# Binder helix swaps against a Desulfobacterales gamma-glutamylcyclotransferase

The target is a putative gamma-glutamylcyclotransferase from Desulfobacterales.

Target sequence: MNIFAYGTLWIPDVMYAVTAREFRFKNAILRGYARFTVKGESYPGIIPVTDAVTEGIIYFDVDELSLERLDAFEGDLYQRKPVRVETKEREIQDAEAYVVKPKFRDHLSSSDWNMKEFDQKHLKAFLETYQGFQKNL

Starting binder: SIKEIIDKIIEKLQKKLLKEAKEKKKEALKELKKEIKEIKKKYGKEEAKEKIKELKEKYDKEFKKFILKKMAEFMKAKKKLRVLQLELEQ

Backbone model:
């Protein structure tokens, strides 16, 4: 199964932290969906929006155990749905993506989610809180 | 309120994560110090310096993996609790 990731799983270290696996990947875009930050949270969701484009990454050949781990990680806010994505080489690939359930759409903000901001503000700051070996070793 | 209860549970989970990270760091540092002593006994000054550098990089990488896994576990738990909150507040 191919998985299109547009949020925290777009960072390969996060994908590995969830699945304990590495997958081949390519940059890709998903048309017809818009990405927004979840209100009060550091992670996003997508919903169908005509003419919108969401950038991200496609992971290839994700195994069934890894899919179970991803489903558990993303949780009940999302449903995994069939999508078609376009690689930078303009190849169309079949995949699945985590789409916000209709009943939770009101919990999305009006603001896009920024991967670099998440990496710098939340992920790196979190890691630096626990990194002490280089400083005191 | 339901939100206040959920927030307290999330706070306890985060504190548990911080405690686990602190304990893991202490254990790793103790092990690293032992390995550094053995390297200094076994090798000459310049060779030991390079091996210690490589060893510290190994410990940094392993600790990063541990912390990212704990962060993913926390994010998963937080997401589950927030959905529960939304469902209960209906």
């Amino acid at each position: 199964m191919n998985i299109f990731a547009y949020g925290t799983l777009w960072i390969p270290d996060v994908m590995y932290a969830v699945t304990a696996r590495e997958f081949r990947f390519k940059n890709a875009i998903l048309r017809g969906y818009a990405r927004f930050t979840v209100k009060g949270e550091s992670y996003p969701g997508i919903i169908p929006v005509t003419d919108a484009v969401t950038e991200g990454i496609i992971y290839f050949d994700v195994d069934e155990l890894s899919l179970e781990r991803l489903d558990a990680f993303e949780g009940d806010l999302y449903q995994r749905k069939p999508v078609r994505v376009e690689t930078k080489e303009r190849e169309i690939q079949d995949a699945e993506a985590y789409v916000v359930k209709p009943k939770f759409r009101d919990h999305l903000s009006s603001s896009d989610w920024n991967m670099k901001e998440f990496d710098q503000k939340h992920l790196k700051a979190f890691l630096e809180t626990y990194q002490g070996f280089q400083k005191n070793l | 309120s339901i939100k206040e209860i959920i927030d307290k549970i999330i706070e306890k989970l985060q504190k548990k994560l911080l405690k686990e990270a602190k304990e893991k760091k202490k254990e790793a540092l103790k092990e690293l110090k032992k390995e550094i002593k053995e390297i200094k006994k076994k090798y000459g000054k310049e060779e030991a310096k390079e091996k210690i550098k490589e060893l510290k990089e190994k410990y940094d990488k392993e600790f990063k993996k541990f912390i990212l896994k704990k962060m993913a576990e926390f994010m998963k738990a937080k997401k589950k609790l927030r959905v529960l909150q939304l469902e209960l507040e209906q």

All structures and outcomes here are computed, not measured: each effect rests on how a structure prediction model rates the interface.

1. The first candidate carries three swaps in the parent, which here is the starting design: L17F on the binder's helix 1, and A72R and K79R on its helix 2. L17 rests on the target's F126 and A72 on its A17, while K79 lies along Y43 and E74 and forms a salt bridge with E74. It is the L17F, A72R, K79R variant whose predicted binding is assessed here, and that binding is far weaker than the parent's. The parent stays. The model does not settle on a placement for the new side chains, so no contacts can be read. One likely problem is bulk, since A72R puts a long, charged side chain where a tiny one sat against A17.

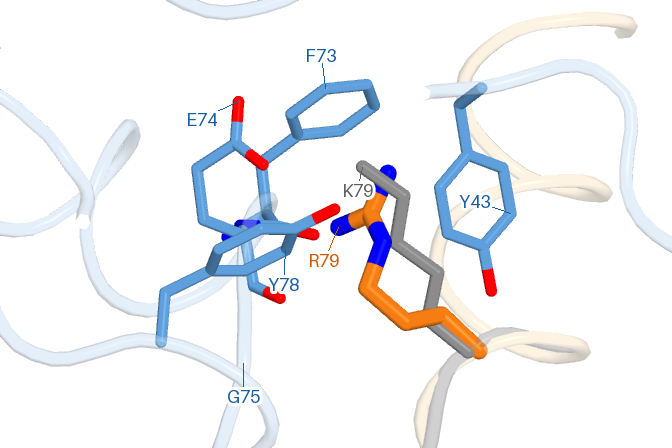
Close-up of K79R, laid onto the earlier design's pose, with the old side chain in gray, the new one in orange and target residues including Y43, F73 and E74 in blue. Only one of the repeated predictions is pictured each time, with dashes for its possible hydrogen bonds; the text goes by what most predictions agree on, which may be fewer bonds.

2. This candidate combines D60S, K65F and M71F, all on helix 2. D60 touches the target's F133 and hydrogen-bonds to Q134, K65 has no lasting contact, and M71 sits against L123 and F126. D60S, K65F and M71F together may render the binder more potent, by prediction, than the parent. All three swaps carry forward. S60 now hydrogen-bonds to Y130, F65 reaches Y16 and A17, and F71 adds V14 and F118 to M71's two partners. A plausible reason is that two aromatic side chains bury more greasy surface, though the trio is not separated.

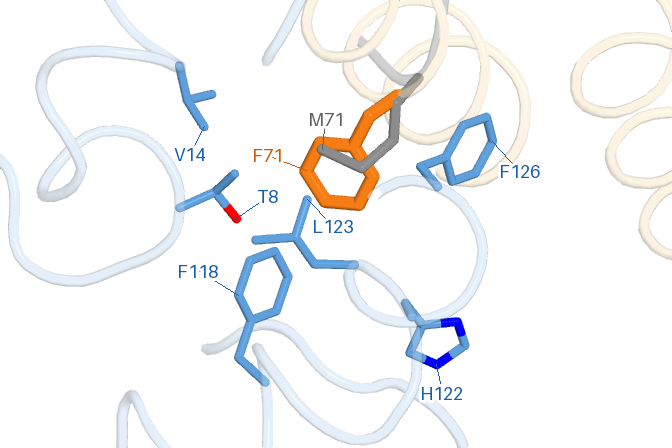
Close-up of M71F with target residues V14, F118, L123 and F126 among those drawn.

3. The swaps are F71Y, R82L and L86Q on helix 2. In the parent, F71 touches the target's V14, F118, L123 and F126, R82 pairs with the acidic E41, and L86 lies against F104 and H107. The binder is altered by F71Y, R82L and L86Q, and its predicted grip on the target is thereby greatly loosened. The parent stays. Y71 no longer touches V14, L82 abandons E41 for H107, and Q86 keeps only H107. The loss of the charge pair at R82 probably contributes, since leucine cannot replace it.

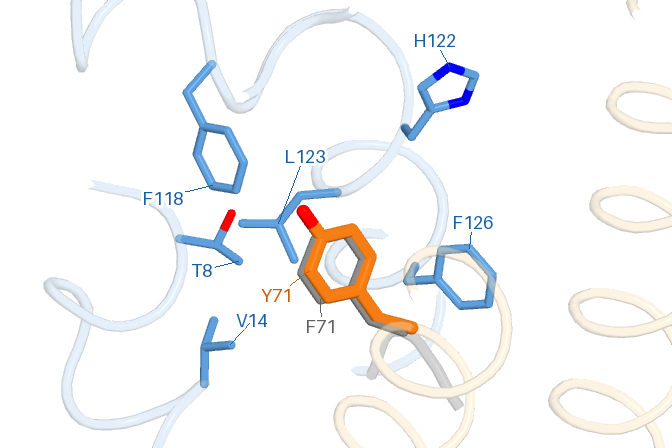
Close-up of F71Y with target residues V14, F118, L123 and F126 among those drawn.

4. Here K64L joins F71Y, both on helix 2. K64 forms a salt bridge with the target's D13 and also leans on Y130, and F71 holds its contacts with V14, F118, L123 and F126. Swapped into the parent, the K64L and F71Y pair severely impairs predicted binding. The parent stays. The variant gets no reliable placement, so its contacts are unknown. Leucine has no charge to offer D13, which may be part of the cost.

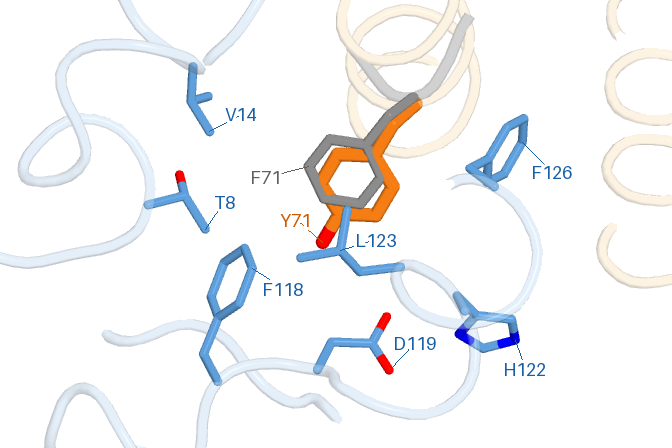
Close-up of F71Y with target residues V14, D119, L123 and F126 among those drawn.

5. Three helix 2 swaps come together: F65L, K69Q and F71I. F65 touches the target's Y16 and A17, K69 rests on A17, and F71 spans V14, F118, L123 and F126. So, the F65L, K69Q, F71I variant versus the parent: the variant is predicted to bind more weakly. The parent stays. L65 keeps Y16 but not A17, Q69 still meets A17, and I71 retains only L123 and F126. S60 also loses its hydrogen bond to Y130, while Q14 gains one to the backbone of H122. The smaller side chains at 65 and 71 probably cover less of the target.

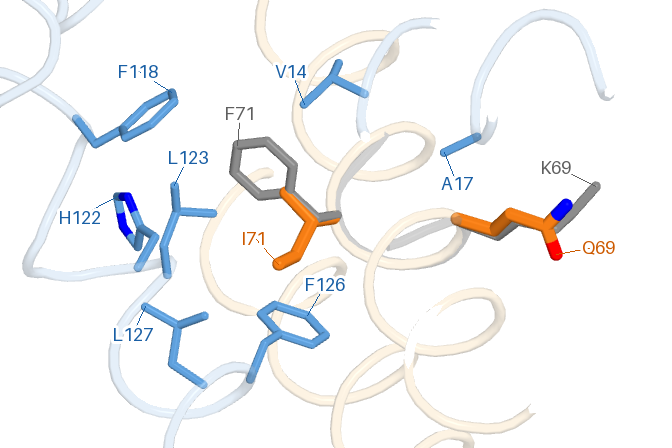
Close-up of F71I and K69Q with target residues A17, F118, L123 and F126 among those drawn.

6. This candidate has Q14R on helix 1, with K69E and R82G on helix 2. Q14 touches the target's F126, K69 touches A17, and R82 pairs with E41. Entry note: the Q14R, K69E, R82G variant is predicted to bind the target far less tightly than the parent. The parent stays. R14 and E69 keep only faint contact with their old partners, and G82 only grazes E41 and Y43. Glycine has no side chain with which to answer E41's charge, a likely part of the loss.

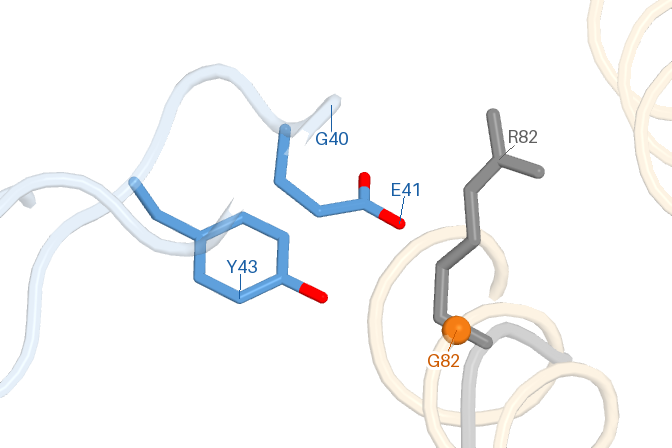
Close-up of R82G with target residues G40, E41 and Y43.

7. The swaps are K56R, F71Y and K78Q, all on helix 2. K56 lies against the target's L137 near its C-terminal end, F71 makes its four contacts with V14, F118, L123 and F126, and K78 forms a salt bridge with E41. It is the K56R, F71Y, K78Q variant whose predicted binding is assessed here, and that binding is weaker than the parent's. The parent stays. R56 actually gains hydrogen bonds to the backbone of F133 and L137, but Y71 drops V14, and Q78 has only a hydrogen bond to E41 plus contact with Y43. Replacing a charge pair with a neutral contact may explain some of the loss.

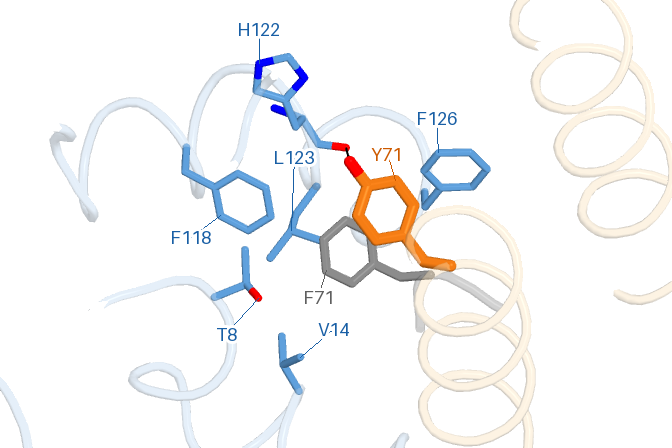
Close-up of F71Y with target residues V14, F118, L123 and F126 among those drawn.

8. K25V on helix 1 is paired with V83F on helix 2. K25 rests on the target's F133, and V83 on D76 and L77. K25V and V83F may render the binder less potent, by prediction, than the parent. The parent stays. V25 still meets F133, F83 adds F104 to its old contacts, and A21 picks up T129. The contacts do not explain the result: nothing listed is lost, and the larger side chain at 83 touches more.

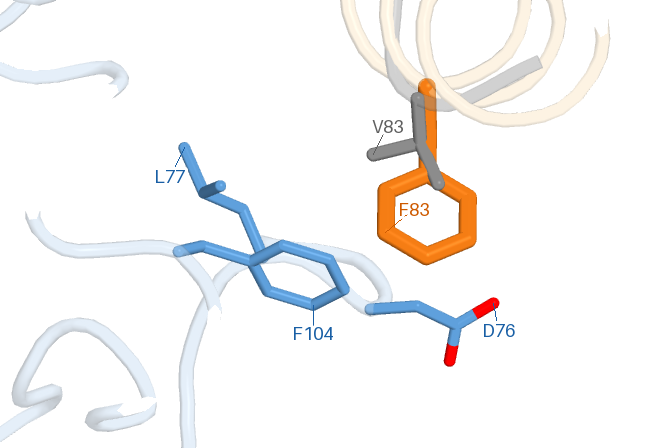
Close-up of V83F with target residues D76, L77 and F104.

9. The helix 2 swaps are F65V, K70F and K79H. F65 touches the target's Y16 and A17, K70 lies along F126, and K79 meets Y43 and pairs with E74. The binder is altered by F65V, K70F and K79H, and its predicted grip is thereby greatly loosened. The parent stays. No trustworthy placement emerges, so the new contacts remain unknown. Valine is much smaller than phenylalanine and may fill the space by Y16 and A17 poorly.

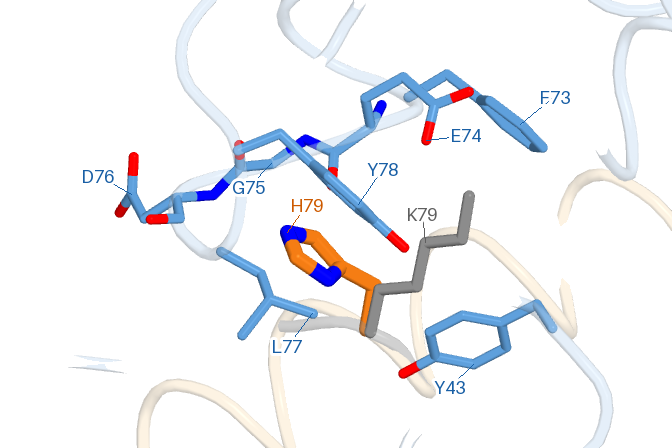
Close-up of K79H, laid onto the earlier design's pose, with target residues Y43, F73, E74 and L77 among those drawn.

10. A28S on helix 1 comes with S60M and L86K on helix 2. A28 rests on the target's F133, S60 hydrogen-bonds to Y130, and L86 touches F104 and H107. Swapped into the parent, the A28S, S60M and L86K change impairs predicted binding. The parent stays. S28 has no lasting contact, M60 trades its hydrogen bond for contact with Q134 and L137, and K86 gains a salt bridge with D106 but loses F104. A charged side chain probably suits the greasy face of F104 less well than leucine.

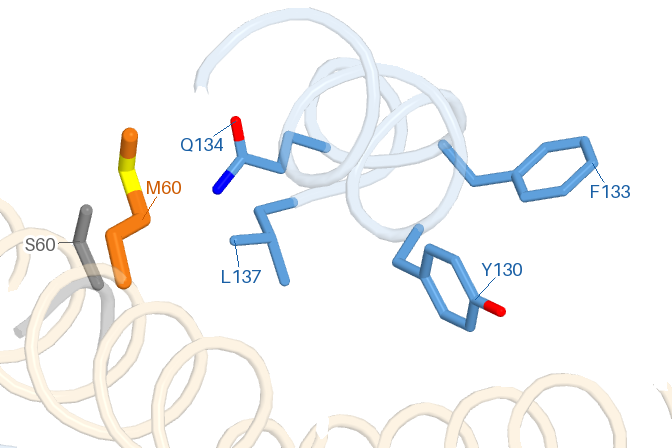
Close-up of S60M with target residues Y130, F133, Q134 and L137.

11. This candidate has K25Q on helix 1, with F65L and K79R on helix 2. K25 lies on the target's F133, F65 on Y16 and A17, and K79 on Y43 and E74, with a salt bridge to the latter. So, the K25Q, F65L, K79R variant versus the parent: the variant is predicted to bind far more weakly. The parent stays. Q25 adds a hydrogen bond to the backbone of T129, and L65 loses A17. R79 keeps its charge pair and adds hydrogen bonds to T8 and to the backbone of F73. The contacts do not account for so large a drop, which is a reminder that extra contacts need not mean better predicted binding.

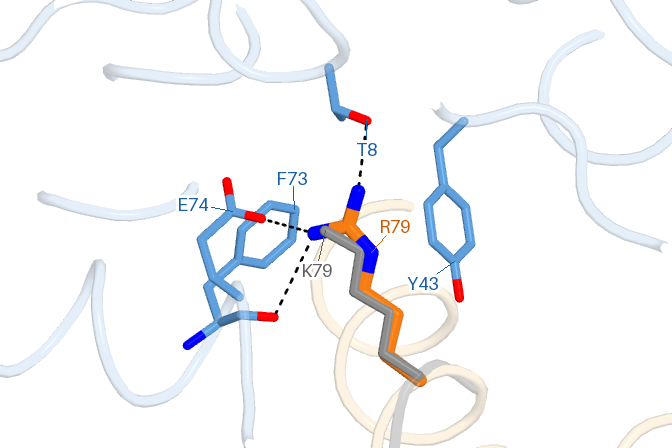
Close-up of K79R with target residues T8, Y43, F73 and E74.

12. L18V on helix 1 joins K56L and K64F on helix 2. L18 touches the target's A125 and F126, K56 touches L137, and K64 pairs with D13 while leaning on Y130. Entry note: the L18V, K56L, K64F variant is predicted to bind the target far less tightly than the parent. The parent stays. The model offers no dependable placement to inspect. As with leucine at the same position, phenylalanine at 64 cannot form the salt bridge with D13, a possible contributor.

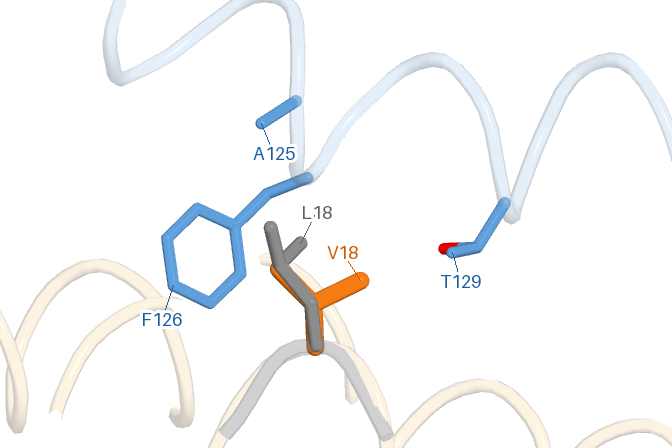
Close-up of L18V with target residues A125, F126 and T129.

13. The helix 2 swaps are L68H, K69Y and F71Q. L68 touches the target's D13, K69 touches A17, and F71 covers V14, F118, L123 and F126. It is the L68H, K69Y, F71Q variant whose predicted binding is assessed here, and that binding is far weaker than the parent's. The parent stays. H68 still meets D13, Y69 makes only slight contact with A17, and Q71 keeps just L123 and F126. Polar glutamine is probably a poor match for these mostly greasy neighbors.

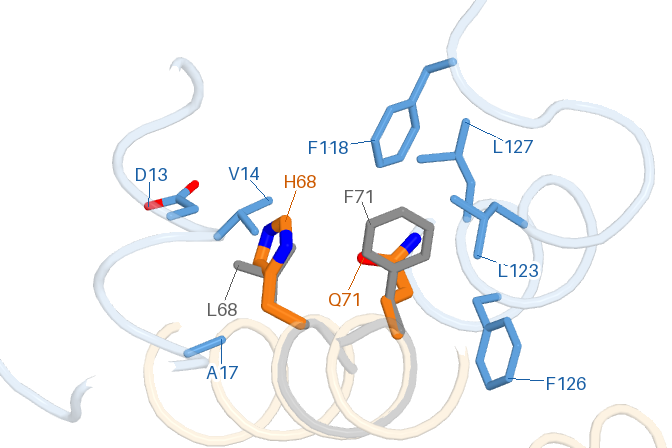
Close-up of F71Q and L68H with target residues D13, V14, L123 and F126 among those drawn.

14. The next swaps are F63M, I67V and L86I, all on helix 2. F63 touches the target's T129, Y130 and F133, I67 touches F126 and T129, and L86 touches F104 and H107. F63M, I67V and L86I may render the binder more potent, by prediction, than the parent. All three carry forward. M63 keeps Y130 and F133, V67 adds L127 and Y130, and I86 holds both old partners. All three positions stay hydrophobic, which probably suits this surface, but the trio leaves individual credit open.

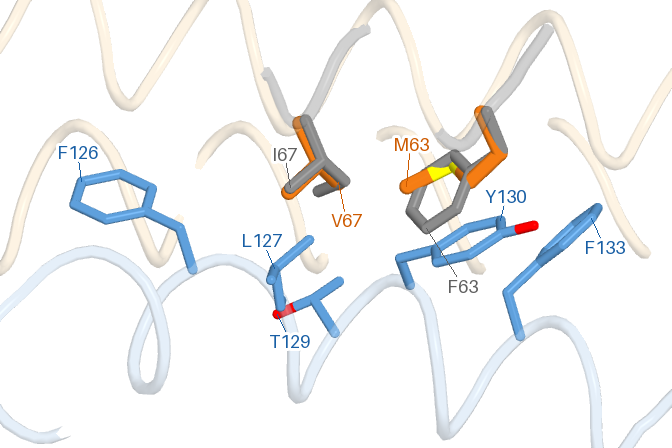
Close-up of I67V and F63M with target residues F126, T129, Y130 and F133 among those drawn.

15. F71I and K79P both fall on helix 2. F71 now touches the target's H122 as well as V14, F118, L123 and F126, and K79 still pairs with E74 beside Y43. The binder is altered by F71I and K79P, and its predicted grip is thereby greatly loosened. The parent stays. No placement can be trusted, so contacts are unavailable. Proline tends to break helices and carries no charge for E74, so it is a likely source of trouble.

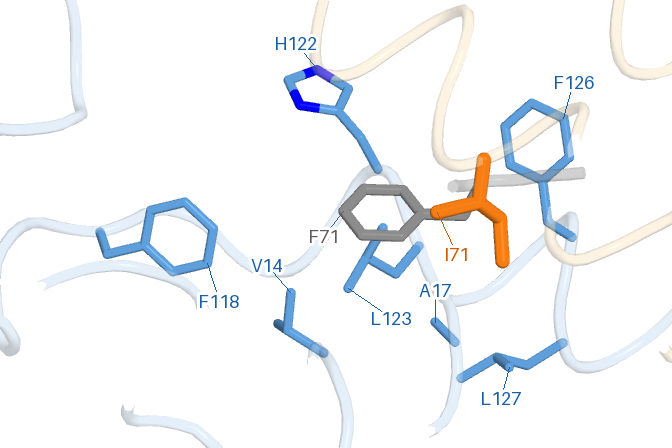
Close-up of F71I with target residues V14, H122, L123 and F126 among those drawn.

16. Both swaps are on helix 1: Q14K and K25M. Q14 rests on the target's F126, and K25 on T129 and F133. Swapped into the parent, the Q14K and K25M change boosts predicted binding. Both carry forward. K14 gains a hydrogen bond to H122 and keeps F126, while M25 holds T129 and F133. Methionine is long and uncharged, which may suit F133 better than lysine does, though the two swaps are not tested apart.

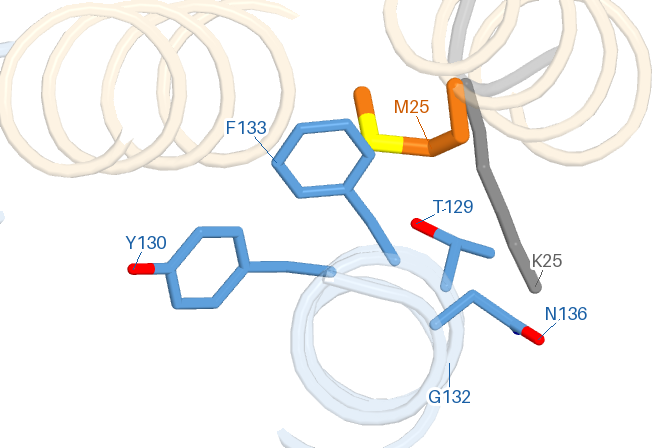
Close-up of K25M with target residues T129, F133 and N136 among those drawn.

This last candidate is the best overall, with predicted binding far stronger than the starting design's. It carries Q14K, K25M, D60S, F63M, K65F, I67V, M71F and L86I.

Final binder: SIKEIIDKIIEKLKKKLLKEAKEKMKEALKELKKEIKEIKKKYGKEEAKEKIKELKEKYSKEMKFFVLKKFAEFMKAKKKLRVLQIELEQ

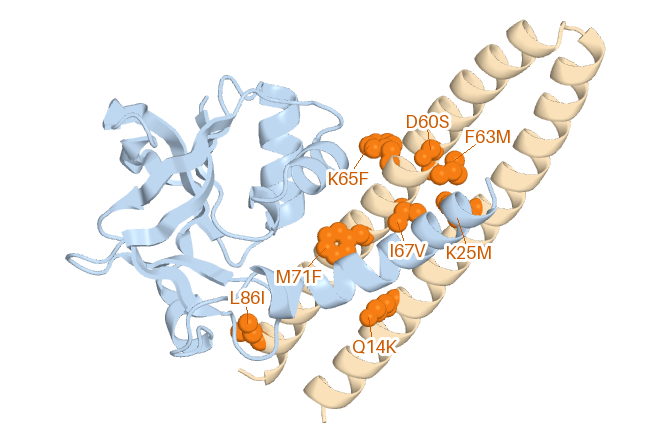
The whole final complex, with the target in pale blue, the binder in pale orange and the side chains that differ from the start as orange spheres.

## What this target wants from a binder

The predictions favor a greasy two-helix face against the target's F126, Y130 and F133. On helix 1, L17, L18, M25, A28 and L29 supply it; on helix 2, M63, V67, F71 and F74 do. Position 71 favors phenylalanine: every candidate replacing it with tyrosine, isoleucine or glutamine is predicted to be weaker, though always alongside other swaps. Position 65 likewise favors phenylalanine over leucine or valine, near Y16 and A17. At 86, a hydrophobic side chain that keeps both F104 and H107 looks better than glutamine or lysine.

Around this face, the target's acidic residues favor positive partners: K64 for D13, K78 and R82 for E41, and K79 for E74. Candidates that remove these charges all do worse in the predictions, but none isolates one. Charge alone is not enough at 79, where arginine also appears only in far weaker candidates. Serine at 60, bonded to Y130, appears in the best design, and methionine there comes with a loss.

What to avoid, on this evidence, is polar or undersized replacements at 65 and 71, neutral ones at the charged positions, and proline within helix 2. Added contacts are not a reliable guide by themselves, and since every candidate combines swaps, these remain leanings to test one at a time.